The target is a methyltransferase from a Gemmatimonadota bacterium.

Target sequence: MALMRYHDSGKDSAITVRNDFGDPEKIYPSVFFRGEEGFEDWELIALGRCGQRVLDVGAGVGAHGLVLQNRGHQVTSLELLPGAVRIMKDRGVKDTRVGRLEDLSENDLDYDTILLLMNGSMLAGTTVGLEHLLRSCLSRTTEDGVIIMDSTDLRLVGDLGEQVNQEFVGELHYQLEFEDQVGEVFPQLFIDPELLAKVSGDLDLLTDVIWQGDQGHYLAELKRG

Starting minibinder sequence: SEEEEDEEDFIKALSILNRMARADEEERKELMSELAAILVKNGELAREFGRYIFFVFRWIRKN

Predicted complex (target, then binder):
């Protein structure tokens, strides 16, 4: 059985994330290739709030973008990995881009909605990185546009929440281990709604939690005040 | 080239995940080992899959 581990940046501890593939519905490629019928309520809410021009950041293989495109939205699907973009093109995603948000042409029109989904705060890595990411998003958002993102308040996640205190900031560092091999350390951010409101407030953004799950997962809409 | 290797790893990892969806328990263990070997060597790919792996584990605890 392969193990994944991560380190709490504030405690120098390792938390083992086990990946046990017992039930194919829980861990399989349909996570990437889900159609609308497989979306959770929070995903449907996010998609229903989209305006006409949508930027899907970290688009993966286009699960959300395909639904939006079929609904008539103008979707730009942005993904760092060229392989993901190739798959999106094969699946019929009309506007795919390889790169980071900063790589978009200054000649592109601004977006009515920017999506940061599937624990979108993880794209930022750290809270400082989130401030930079949100500032970049704002530079590409129309005056009345919004940013929609999800994250998880790790203080509310079952056993993990019992291992951390209320001052815990979800700036985690993941490191994968397999047999004798140890992978790169990479940062992953899970941000609670209160800290998100503080970070976004420094950018004059209002934070509205528009969906809340039972294990700390939540969906937020960020818009200019 | 490095760009070609990254694209090949991404496609291989997705192929492994697709096969896991149809595999029995013994085959899934072998496929998981193959996936882990790729992810340990490719940090960009590991970062991309990390978002979905954590989300999937939260599903398991919920159900």
């Amino acid at each position: 059985m392969a193990l994944m581990r991560y380190h709490d940046s504030g405690k120098d501890s390792a938390i083992t994330v086990r990946n046990d593939f017992g039930d194919p519905e829980k861990i399989y490629p349909s996570v990437f290739f889900r159609g609308e019928e497989g979306f959770e309520d929070w995903e449907l809410i996010a998609l229903g709030r989209c305006g006409q021009r949508v930027l899907d950041v970290g688009a993966g293989v286009g699960a959300h973008g395909l639904v939006l495109q079929n609904r008539g939205h103008q979707v730009t699907s942005l993904e760092l990995l060229p392989g993901a973009v190739r798959i999106m093109k094969d699946r019929g995603v009309k506007d795919t881009r390889v790169g980071r948000l900063e790589d978009l042409s200054e000649n592109d029109l601004d977006y009515d909605t920017i999506l940061l989904l599937m624990n979108g705060s993880m794209l930022a890595g750290t809270t400082v990185g989130l401030e930079h990411l949100l500032r970049s998003c704002l530079s590409r958002t129309t005056e009345d546009g919004v940013i929609i993102m999800d994250s998880t308040d790790l203080r509310l996640v079952g056993d993990l929440g019992e291992q951390v205190n209320q001052e815990f900031v979800g700036e985690l560092h993941y490191q994968l281990e397999f047999e004798d091999q140890v992978g790169e350390v990479f940062p992953q951010l899970f941000i609670d709604p209160e800290l998100l409101a503080k970070v976004s407030g420094d950018l004059d953004l209002l934070t509205d939690v528009i969906w809340q799950g039972d294990q700390g997962h939540y969906l937020a809409e960020l818009k200019r005040g | 080239s490095e760009e070609e290797e990254d694209e090949e790893d991404f496609i291989k990892a997705l192929s492994i995940l697709n096969r896991m969806a149809r595999a029995d328990e013994e085959e899934r263990k072998e496929l998981m080992s193959e996936l882990a070997a790729i992810l340990v060597k490719n940090g960009e790919l590991a970062r991309e899959f990390g978002r979905y792996i954590f989300f999937v584990f939260r599903w398991i605890r919920k159900n």

All structures and binding changes described here are computer predictions, not laboratory measurements.

## Design 1: N18→L

The mutation N18→L, in the binder's first helix, leaves predicted affinity essentially unchanged. It replaces a polar amide with a hydrophobic side chain of similar size. Neither this design nor the starting sequence has a reliable placement on the target, so there are no contacts to compare. The starting sequence remains the current lead.

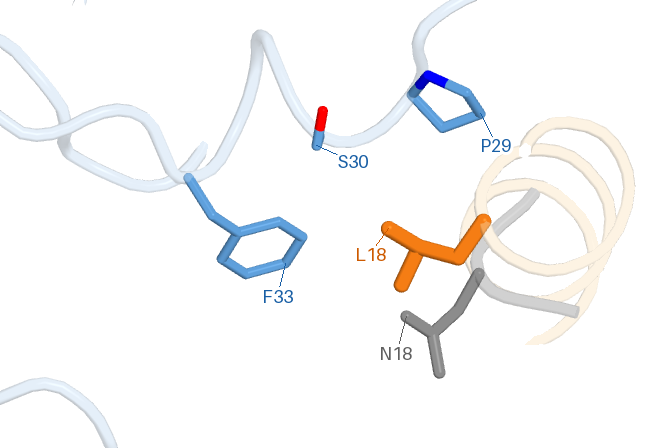
The binder's N18→L with target P29, S30 and F33, showing the old side chain in gray, the new one in orange and target residues in blue. Dashes in these pictures mark polar contacts in a single prediction; the discussion ignores those that don't recur across predictions.

## Design 2: L17→M and L45→G

With L17→M in helix 1 and L45→G in helix 3, the design is a poorer predicted binder. Methionine keeps the hydrophobic character of leucine, while glycine removes the side chain and tends to loosen a helix. The glycine is a plausible cause, but the mutations come together and the pose remains uncertain. Both are dropped.

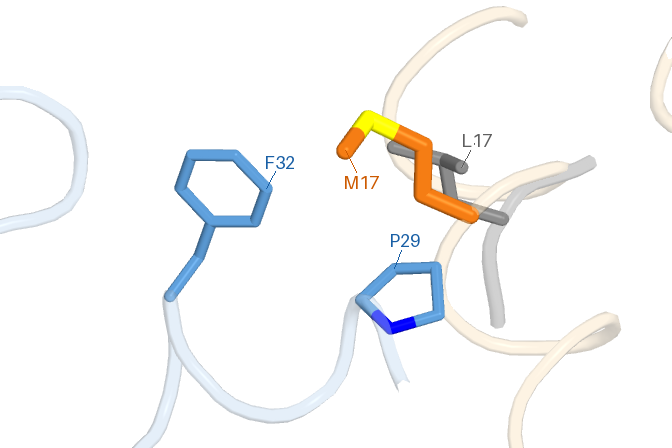
The binder's L17→M with target P29 and F32.

## Design 3: R47→W

R47→W, in helix 3, is computed to be unfavorable. A flexible, positively charged side chain gives way to a bulky neutral ring system. With no dependable pose, the loss cannot be traced to a contact, and the arginine stays.

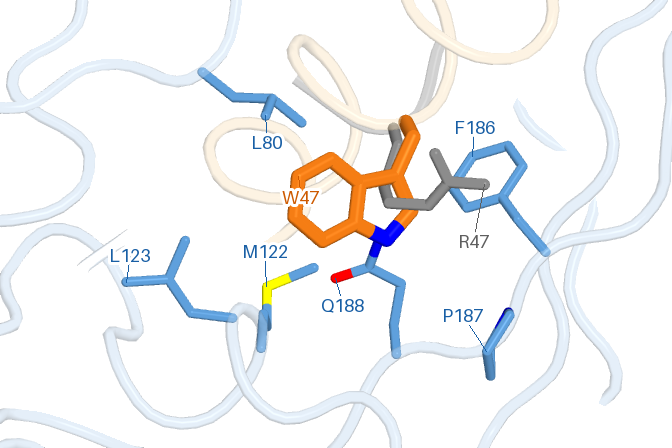
The binder's R47→W with target L80, M122, L123, F186, P187 and Q188.

## Design 4: A21→R and K41→L

Combining A21→R in helix 1 with K41→L in helix 2 gives a design about level with the current lead in the prediction. One mutation adds a positive charge and the other removes one. The binder still has no settled position, and neither mutation is kept.

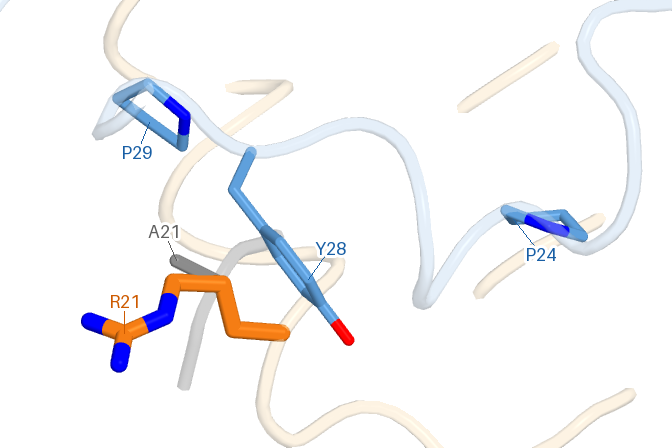
The binder's A21→R with target P24, Y28 and P29.

## Design 5: A46→I and R47→Q

Predicted affinity decreases when A46→I and R47→Q are made side by side in helix 3. Isoleucine adds branched bulk, and glutamine stays polar but gives up the charge. This again suggests a use for the arginine, although the isoleucine could be responsible and the pose is too uncertain to tell. The current lead is unchanged.

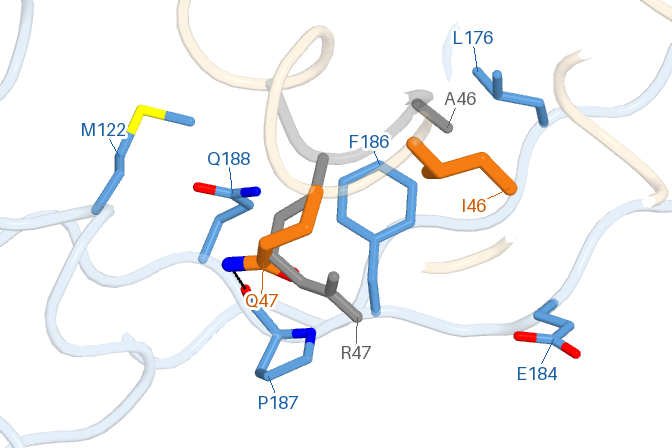
The binder's R47→Q and A46→I with target M122, L176, E184, F186, P187 and Q188.

## Design 6: L17→R and R51→K

The pair L17→R in helix 1 and R51→K in helix 3 comes out behind in the prediction. The first puts a charge at a hydrophobic position, and the second keeps a charge but loses arginine's broad hydrogen-bonding group. No trustworthy contacts are available to separate their effects, and both are discarded.

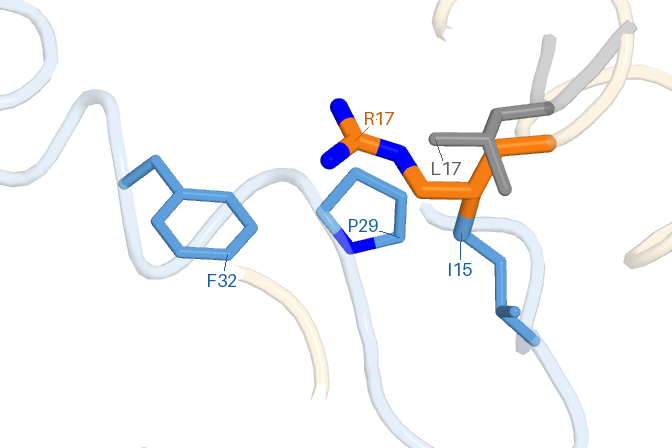
The binder's L17→R with target I15, P29 and F32, with the old binder laid onto the new pose.

## Design 7: R51→Q

R51→Q, in helix 3, makes no appreciable difference to predicted affinity and is not kept. Since the binder is not firmly placed with either residue, this says little about what position 51 would need in a formed interface.

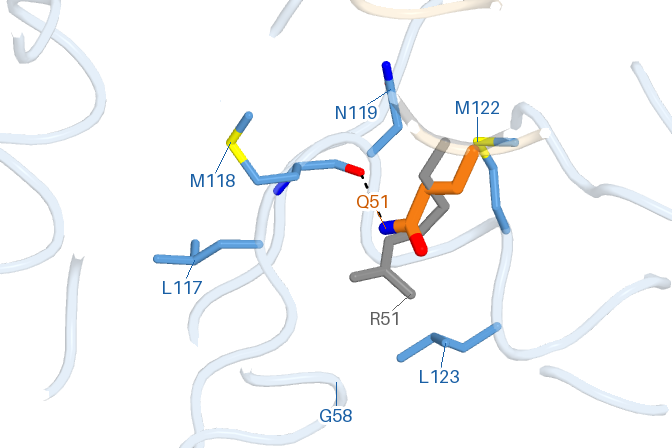
The binder's R51→Q with target G58, L117, M118, N119, M122 and L123.

## Design 8: A36→V

A36→V, in helix 2, yields a far better predicted binder. Where the alanine version has no reliable pose, the binder now settles on the target, with the valine against target Y6. Valine offers an aromatic ring more hydrophobic surface than alanine does, which may help fix the orientation, though that contact alone hardly explains so large a gain. This design becomes the current lead.

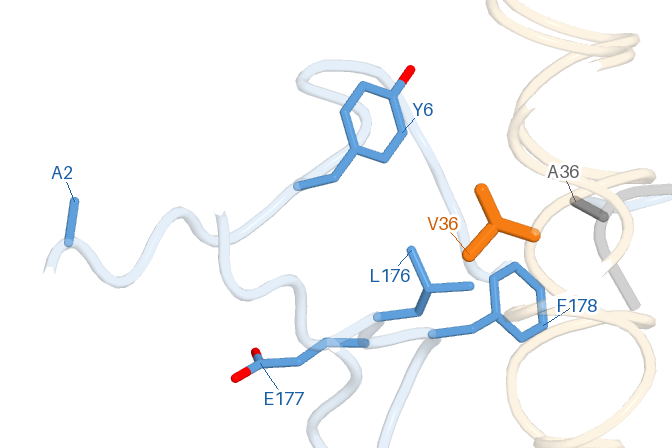
The binder's A36→V with target A2, Y6, L176, E177 and F178.

## Design 9: R51→H

Predicted affinity decreases sharply with R51→H in helix 3. In the current lead, the arginine hydrogen-bonds to the backbone of target G58, L117 and M118 and lies against G58, M122 and L123. With histidine, the binder no longer has a dependable pose.

Arginine suits such a site because its long stem can pack while its tip donates hydrogen bonds to backbone oxygens. The shorter, mostly neutral histidine probably cannot do both. Glutamine's lack of effect in design 7 fits this reading, since that background has no settled interface to lose. R51 is retained.

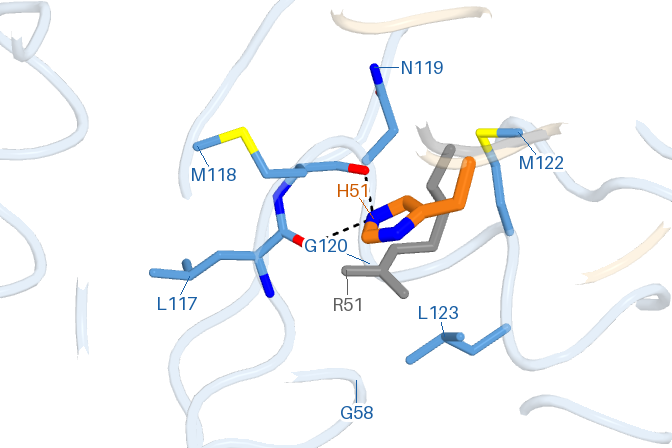
The binder's R51→H with target G58, L117, M118, N119, G120, M122 and L123.

## Design 10: S15→D and W59→K

S15→D in helix 1, together with W59→K in helix 3, is computed to be strongly unfavorable. Position 15 makes no consistent target contact as either residue. The tryptophan rests on target V31, whereas the lysine leaves it and forms a salt bridge with target E40.

The pose also shifts. Binder N18 loses target S30 and binder V40 loses target F178, while new contacts include a salt bridge from binder E44 to target R100. The added charge pairs may be a poor trade for the tryptophan's hydrophobic packing, but an effect of the aspartate cannot be excluded. Neither mutation is carried forward.

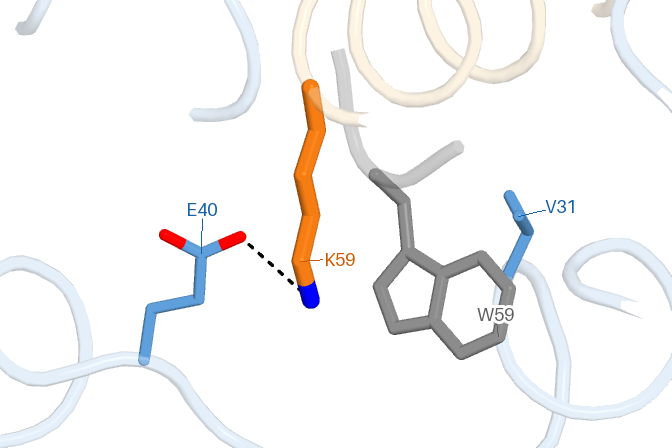
The binder's W59→K with target V31 and E40.

## Design 11: L17→W

The design carrying L17→W in helix 1 comes out far behind in the prediction. The leucine packs against target F32, but the tryptophan meets target F21 and Y28 instead. The binder moves, separating its N18 from target S30 and its A37 from target F178, and new contacts elsewhere do not make up the loss. The larger ring probably cannot fit where leucine sits without displacing the binder. L17 stays.

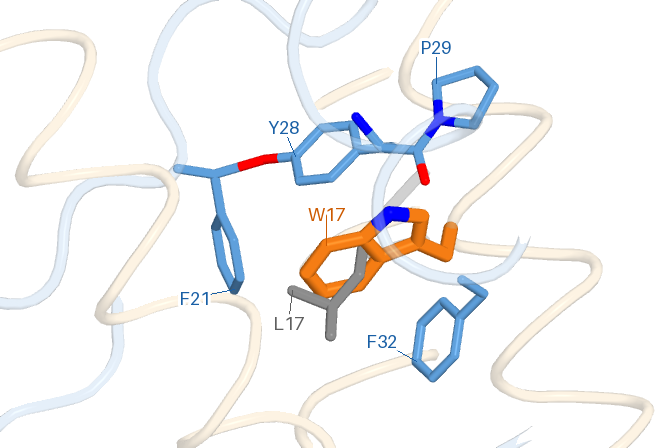
The binder's L17→W with target F21, Y28, P29 and F32.

## Design 12: S33→V and K62→E

Making S33→V in helix 2 and K62→E in helix 3 gives a poorer predicted binder. Position 33 trades a hydrogen bond to target D8 for packing on target F178. At position 62, a salt bridge with target E40 turns into a close approach of like charges. Binder N18 also loses its hydrogen bond to target S30. The charge reversal is a likely contributor, though it is not tested alone, and both mutations are dropped.

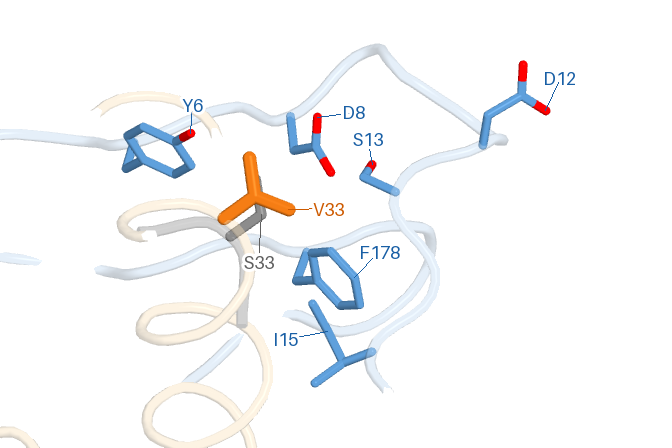
The binder's S33→V with target Y6, D8, D12, S13, I15 and F178.

## Design 13: K41→R

K41→R, in helix 2, causes a large decrease in predicted affinity. The lysine lies against target Q181, while the arginine finds no lasting partner. The pose changes: binder M32 and V36 gain contact with target F178, but binder L17 comes away from target F32 and binder N18 from target S30. The local contacts do not explain why a charge-preserving swap has such a wide effect. The current lead keeps its lysine.

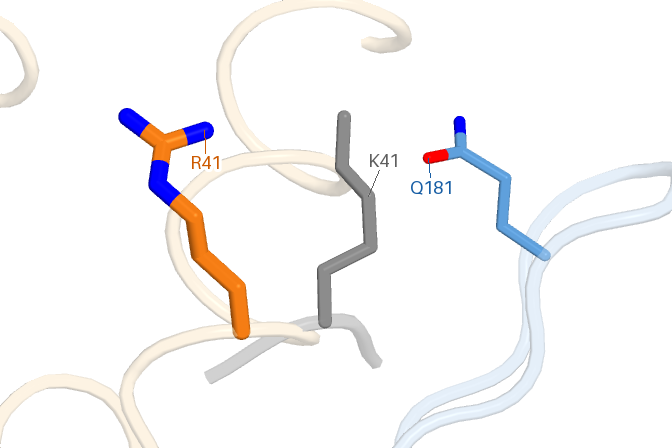
The binder's K41→R with target Q181.

## Design 14: K41→F and R47→Y

K41→F in helix 2 plus R47→Y in helix 3 is computed to be unfavorable. Phenylalanine preserves the contact with target Q181. Tyrosine, like arginine, packs on target F186, and the backbone hydrogen bond from position 47 to target Q188 survives. The tyrosine also touches target G125 and P187 and hydrogen-bonds to the backbone of target L123, but the salt bridge with target E184 is gone.

All the designs that replace R47 fall behind in the prediction, which suggests that its charge matters more than added packing. Position 41 may share the responsibility here, and neither mutation is kept.

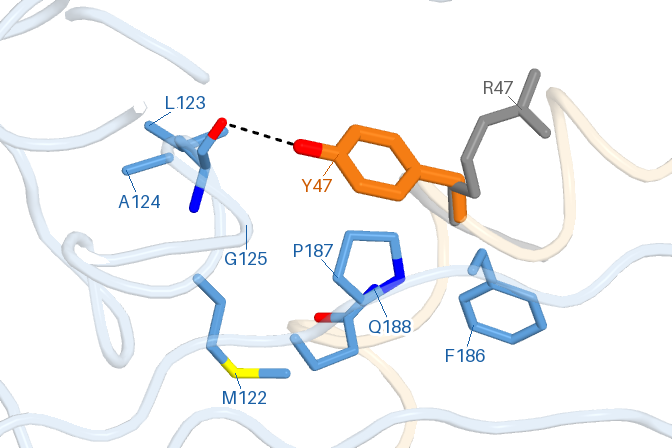
The binder's R47→Y with target M122, L123, A124, G125, F186, P187 and Q188.

## Design 15: L14→F and F55→E

With L14→F in helix 1 and F55→E in helix 3, predicted affinity increases. Leucine 14 touches target F32 and F33, and phenylalanine keeps these while reaching Y28, P29, V61 and I87. Nearby, binder N18 leaves target S30, hydrogen-bonds to the backbone of target K26 and packs against Y28 and P29.

At position 55, glutamate retains contact with target F32 and M118, loses V31 and R34, and sits near the like charge of target E40. Fuller filling of the hydrophobic patch by F14 therefore seems the likelier source of the gain, though neither mutation is tested alone. Both enter the current lead.

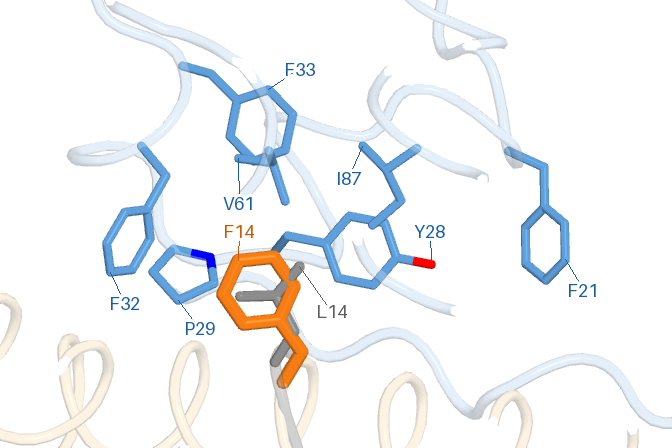
The binder's L14→F with target F21, Y28, P29, F32, F33, V61 and I87.

## The resulting binder

Design 15 is the best overall, carrying L14→F, A36→V and F55→E. It is a far better predicted binder than the starting sequence, and its interface is modelled with confidence.

Final sequence: SEEEEDEEDFIKAFSILNRMARADEEERKELMSELVAILVKNGELAREFGRYIFEVFRWIRKN

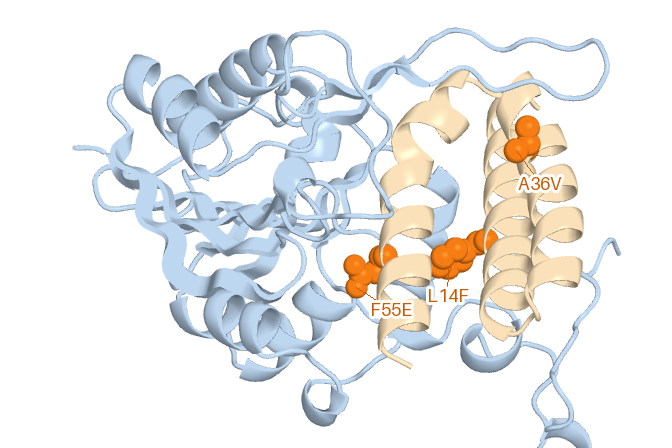
The whole final complex, with the target in pale blue, the binder in pale orange and side chains that differ from the start as orange spheres.

## What the predictions favor for this target

The predictions favor hydrophobic side chains along helix 1. Binder F14 occupies the patch around target Y28, F32 and F33, flanked by binder I11 and L17, while binder F10 covers target L81 and A84. Polar support comes from binder N18 at the target's K26 backbone and binder E7 paired with target R86.

On helix 2, binder A37, L39 and V40 cover the surface around target L176 and F178, and binder K41 meets target Q181. Valine is favored over alanine at position 36, although its contact with target Y6 does not persist in the final model.

Helix 3 needs both charge and packing. The clearest preference is for arginine at 51, bonded to the backbone of target G58 and M118. Arginine also appears best at 47, opposite target E184, and positive residues at 58 and 62 complement target E40. Binder Y52, F54, V56 and W59 supply packing around target M118, F190, F32 and V31. Binder E55 is tolerated near target E40, but is not shown to help.

The predictions argue against histidine at 51, tryptophan at 17 or 47, and arginine at 41. Less firmly, because the evidence comes from paired mutations, they disfavor glycine at 45, lysine at 59 and a negative charge at 62.